Biochemist: The target is the PTS lactose/cellobiose transporter subunit IIA from Clostridium. The site is helical, with greasy side chains interspersed among polar ones. How does a 65-residue minibinder cover the former without leaving the latter stripped of water and unpaired?

Target: MESLEMFCVQIISNVGLARSNYIEAINKAREEDFKGAEECIASGKEKFLKGHELHLELFKNEENSNMSISTSVLLMHAEDQLMSAEGFKIIAEELIESYKRINNIEKIIKCES

Starting binder: SSEAVRNVIDTLSALIRFLVEKGLMSKDKAIKLIEKIEEWKDENFGLDDETFELFEELIEWVKNQ

Structural biologist: The starting design has no reliable pose there. Nothing here is measured: structures are predicted, and each effect is judged from the computed interface. Mutations belong to the binder and their contact partners to the target. Each variant builds on the incumbent, the best design so far.

Biochemist: Are V8L in helix 1 and M25E in a loop, neither with known contacts, bad news for binding?

Structural biologist: Yes, bad news in the prediction. The pose remains uncertain, so contacts cannot explain why.

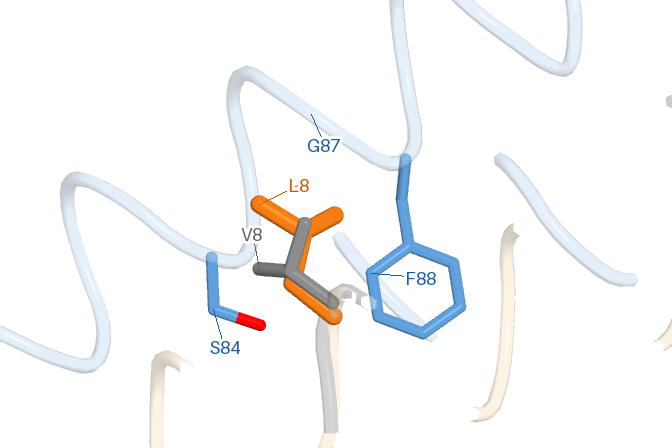
V8L near target S84, G87 and F88, with the old binder laid onto the new pose; the old side chain is gray, the new orange and target residues blue. Here and below, any dashes link polar atoms that lie close in one sampled model; a bond that most other predictions lack is treated as absent in the text.

Biochemist: Rate W40Y, in helix 2, again without established contacts: helps, hurts, or neutral?

Structural biologist: Neutral, as computed, so the incumbent stays. Y40 does lie against target M6 and Q10 and hydrogen-bonds to N14, but that brings no clear advantage.

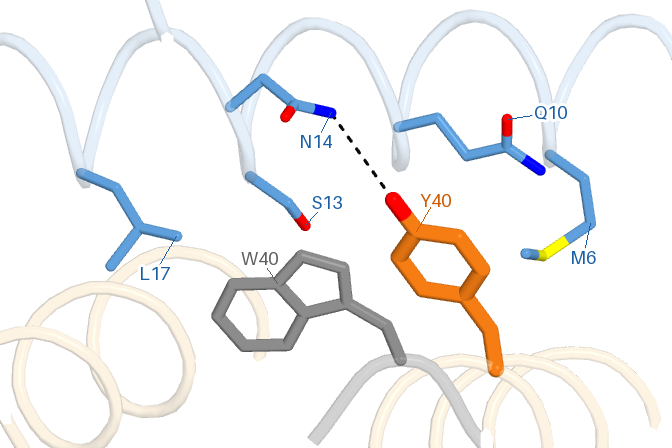
W40Y with target M6, Q10, S13, N14 and L17.

Biochemist: Would L15N and L33H, one per helix and neither reliably placed, be a gain or a loss?

Structural biologist: A predicted loss, still without a dependable pose. Making two leucines polar might weaken the binder's own core.

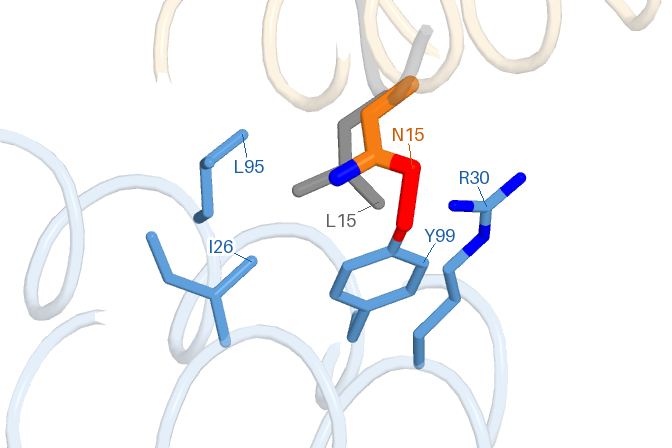
L15N near target I26, R30, L95 and Y99, with the old binder laid onto the new pose.

Biochemist: L12, in helix 1, has no assignable partner either. Is L12N bad news?

Structural biologist: Yes, the model rates it lower, and docking stays unresolved. Asparagine is less hydrophobic and a poorer helix former, and either could matter.

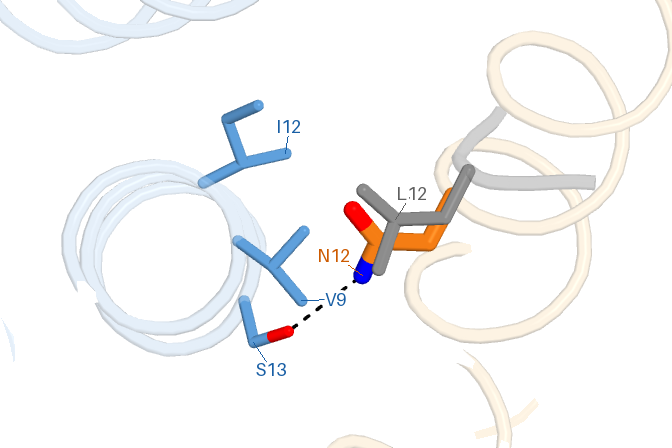
L12N with target V9, I12 and S13.

Biochemist: Rate A4G, M25A, L33A and I37L, spanning both helices and the loop, all without trustworthy contacts.

Structural biologist: They hurt, by prediction, and no clear pose emerges. Three side chains shrink, possibly costing packing, but I cannot single one out.

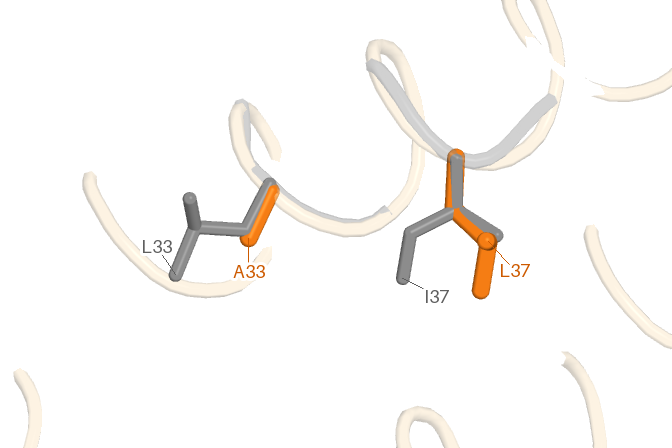
L33A and I37L, with the old binder laid onto the new pose and no target residue close enough to draw.

Biochemist: What about L15I alone, at that unplaced helix 1 position: gain or loss?

Structural biologist: A computed gain, and the new incumbent. I15 rests against target L74 and H77. Isoleucine keeps leucine's size and greasiness but branches nearer the backbone, which presumably fits this patch better.

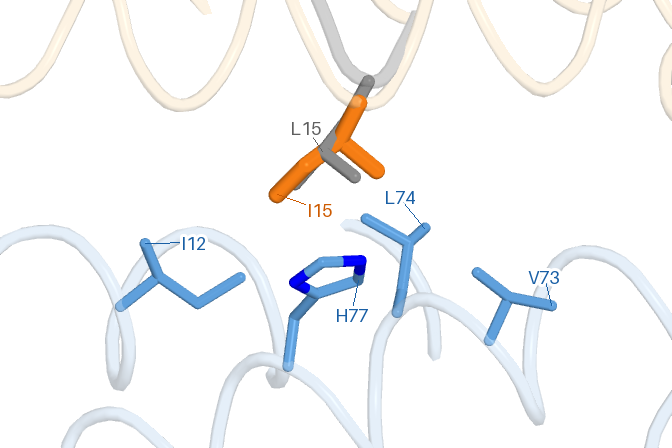
L15I with target I12, V73, L74 and H77.

Biochemist: Now M25 touches target S70, and W40 covers M6, Q10 and S13, while R6 and K41 have no consistent partners. Are R6K, M25R, W40Y and K41L bad news?

Structural biologist: No, very good news in the model, and all four carry forward. R25 forms a salt bridge with target E5, which binder K29 gives up, and hydrogen-bonds to S70. Y40 covers M6 and Q10 and hydrogen-bonds to N14. L41 grazes S13, and K6 stays unengaged. The polar pairings may help, but W40Y alone was neutral earlier, so credit belongs to the set.

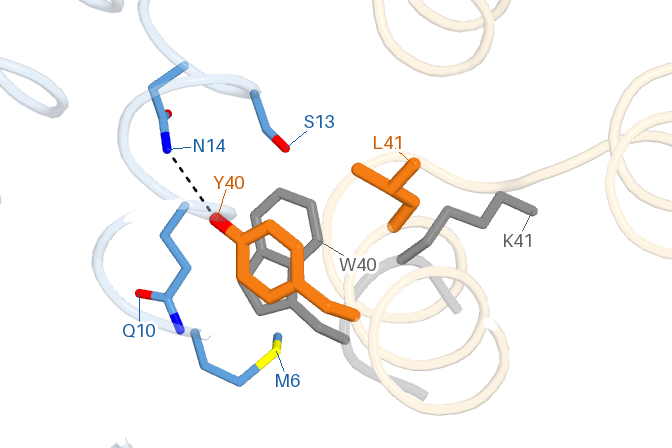
W40Y and K41L with target M6, Q10, S13 and N14.

Biochemist: T11, in helix 1, only brushes target I12 and Q81, and loop residue D48 makes no lasting contact. Rate T11D with D48N.

Structural biologist: The pair helps predicted binding and joins the incumbent. D11 sits against target H77 and hydrogen-bonds to it, while N48 remains free. Binder F45 gains K47, though I15 loses L74 and Y40 loses M6. A carboxylate suits a histidine donor, making D11 the likelier contributor, but it is not isolated.

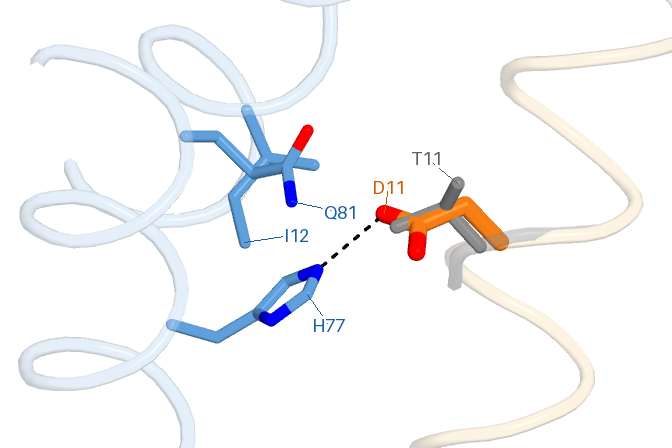
T11D with target I12, H77 and Q81.

Biochemist: L19 meets target S70 and V73, and L24 meets I69. L33 skims E5, M6, V9 and L74, and L41 skims S13. Would L19M, L24F, L33Y and L41Y be a gain or a loss?

Structural biologist: A large predicted loss. M19 trades V73 for L74, F24 keeps I69, Y33 leans on E5 and M6, and Y41 hydrogen-bonds to S13. Binder F45 swaps K47 for S13. Three new rings may crowd the fit, though the contacts identify no culprit.

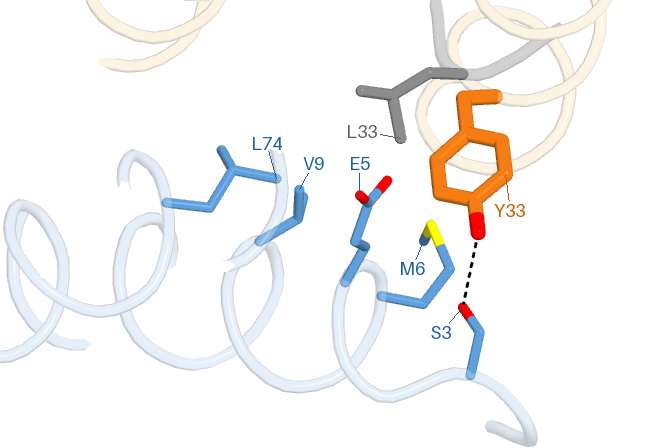
L33Y with target S3, E5, M6, V9 and L74.

Biochemist: In helix 1, N7 just reaches target S20, and L19 covers S70 and V73. Are N7G and L19D bad news?

Structural biologist: Yes, very bad, as modelled. G7 loses its contact, and D19 hydrogen-bonds to S70 but abandons V73. The pose shifts, pulling binder V8 off G16 and L17, and binder L12 off I12. A charge probably suits that valine poorly, and glycine may loosen the helix.

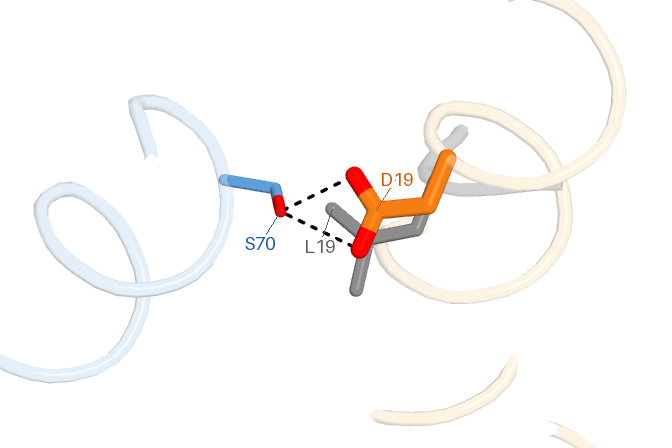
L19D with target S70, the old binder laid onto the new pose.

Biochemist: Rate L24Y, where the loop leucine lies against target I69.

Structural biologist: Neutral in the prediction, so leucine stays. Y24 keeps the I69 contact, suggesting that this position accepts a ring without profiting from it.

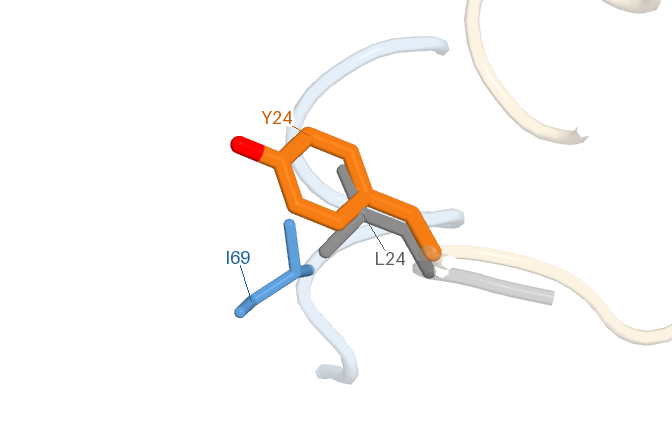
L24Y with target I69.

Biochemist: E21 and E35, one per helix, have no regular target contact. Are E21S and E35K a gain or a loss?

Structural biologist: Neither, by computation, and they are not kept. Neither new residue engages the target, which probably explains why the charge changes matter so little.

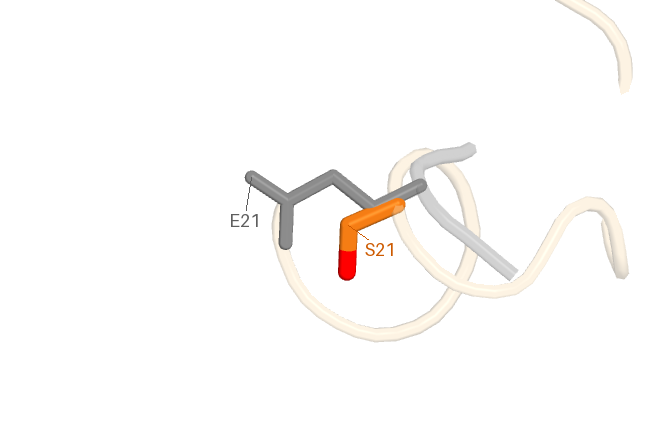
E21S, with no target residue close enough to draw.

Biochemist: Binder L12 touches target I12, and F45, in helix 2, spans L17 and K47. Are L12Q and F45I bad news?

Structural biologist: Yes, predicted binding falls sharply. Q12 keeps I12 and adds a hydrogen bond to S13, while I45 holds only L17. That bond apparently cannot repay the lost hydrocarbon surface, though either mutation could dominate.

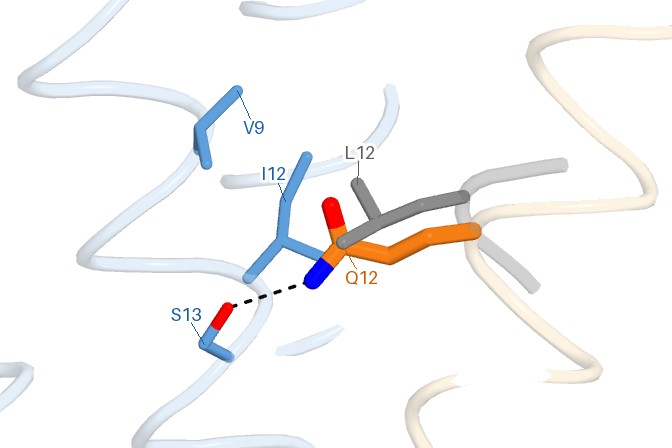
L12Q with target V9, I12 and S13.

Biochemist: Rate R25L, where the loop arginine pairs with target E5 and hydrogen-bonds to S70.

Structural biologist: Neutral, the model says, and arginine stays. L25 nestles against S70, and binder Y40 regains M6. The salt bridge looks dispensable, perhaps because packing compensates, or because water competes for such charges anyway.

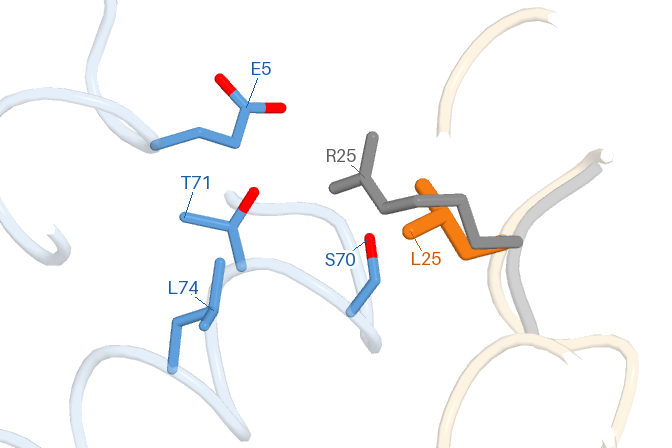
R25L with target E5, S70, T71 and L74.

Biochemist: N7 grazes target S20, and V8 sits on S13, G16 and L17. L12 meets I12, and L24 meets I69. Would N7D, V8T, L12M and L24F be a gain or a loss?

Structural biologist: A heavy computed loss. D7 hydrogen-bonds to S20, M12 touches V9 and I12, and F24 retains I69, but T8 keeps only S13. Target G16 has no side chain, leaving a hollow that may prefer valine's methyl to threonine's hydroxyl. With four mutations, that is only a suspicion.

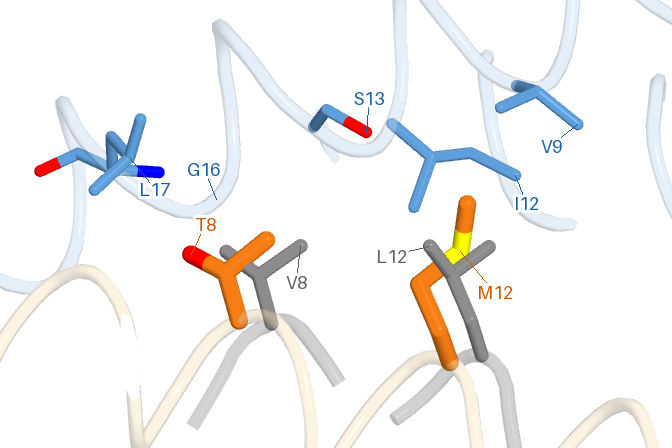
V8T and L12M with target V9, I12, S13, G16 and L17.

Biochemist: In helix 2, I37 contacts target V9, while Y40 lies on Q10 and hydrogen-bonds to N14. Are I37L and Y40R bad news?

Structural biologist: Yes, severely so in the prediction, and the pose becomes unreliable. Reshaping one side chain and replacing a ring with a flexible cation may unseat this helix, but no dependable contacts remain to confirm it.

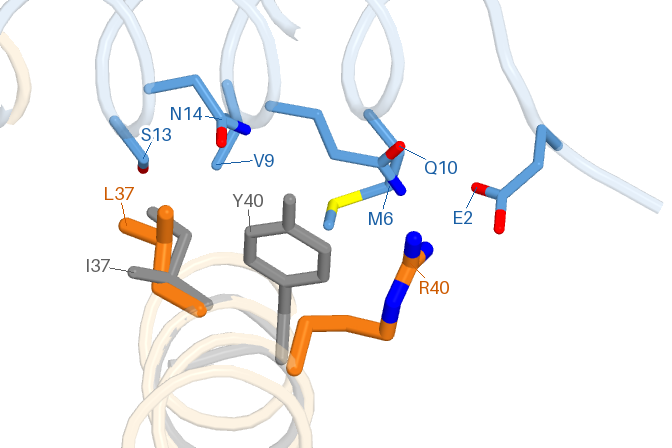
Y40R and I37L near target M6, V9, Q10 and N14, with the variant laid onto the earlier design's pose.

Biochemist: D11 bonds to target H77, L12 touches I12, R25 holds E5 and S70, and K36 lies along M6. Rate D11E, L12Y, R25Y and K36S.

Structural biologist: They hurt modelled binding. The longer E11 leaves H77 for a salt bridge with target R19. Y12 hydrogen-bonds to S13 and the backbone of V9 and S13, Y25 bonds to E5, and S36 scarcely reaches M1 and M6. Meanwhile binder V8 loses S13, L19 loses S70 and L24 loses I69. The new polar bonds seem to come at the expense of fit.

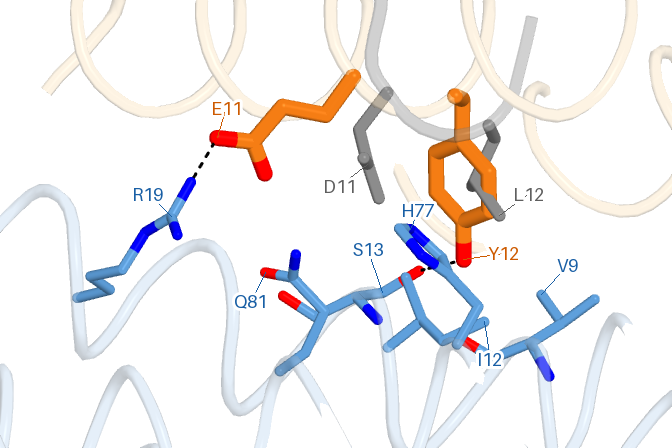
L12Y and D11E with target V9, I12, S13, R19 and H77.

Biochemist: With D11 on target H77 and I37 on V9, would D11N and I37W be a gain or a loss?

Structural biologist: A predicted loss. N11 has no stable partner, while W37 keeps V9 and hydrogen-bonds to S13, and binder L19 and L33 pick up contacts. Losing the H77 bond is a plausible cause, as is tryptophan's bulk.

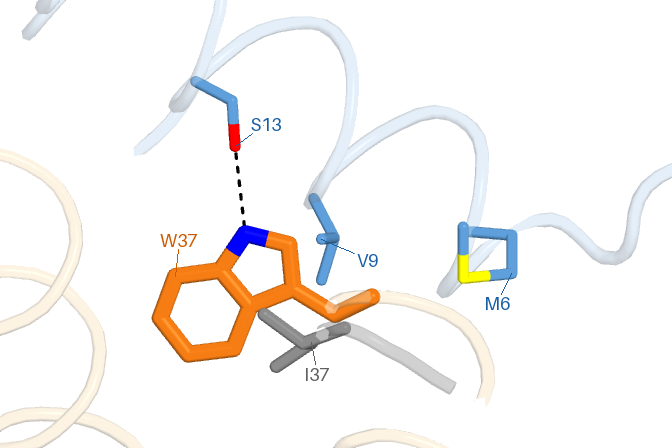
I37W with target M6, V9 and S13.

Biochemist: Which design comes out best overall?

Structural biologist: The one carrying R6K, T11D, L15I, M25R, W40Y, K41L and D48N. Its predicted interface is confident and far better than the start's.

Final binder: SSEAVKNVIDDLSAIIRFLVEKGLRSKDKAIKLIEKIEEYLDENFGLNDETFELFEELIEWVKNQ

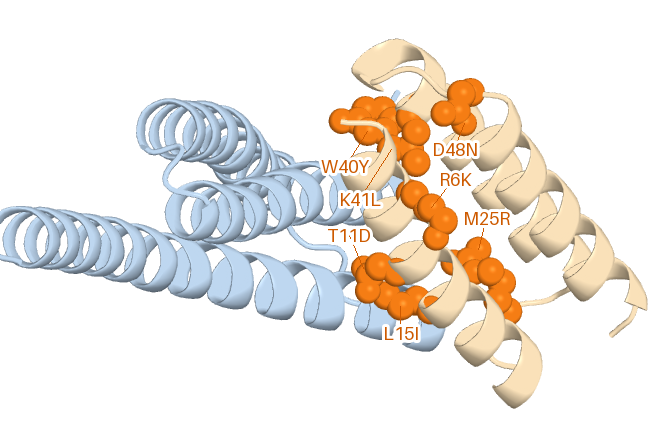
The final complex, with the target pale blue, the binder pale orange and side chains that differ from the start as orange spheres.

Biochemist: So what does this target want from a binder?

Structural biologist: The predictions favor compact hydrophobic side chains along helix 1: V8 over target G16 and L17, L12 on I12, I15 on H77, and L19 on S70 and V73. Beside them, aspartate at binder position 11 bonds to H77, which neither glutamate nor asparagine does.

On helix 2, they favor K36 along target M6, I37 on V9, Y40 reaching Q10 and N14, and F45 across L17 and K47. The loop is more forgiving: leucine or tyrosine at 24 covers I69, and arginine or leucine serves at 25.

They disfavor making positions 8, 12 or 19 polar, adding bulk to the helical face, and trading close packing for extra hydrogen bonds. Most of that evidence comes from combined mutations, so the overall pattern is firmer than any single assignment.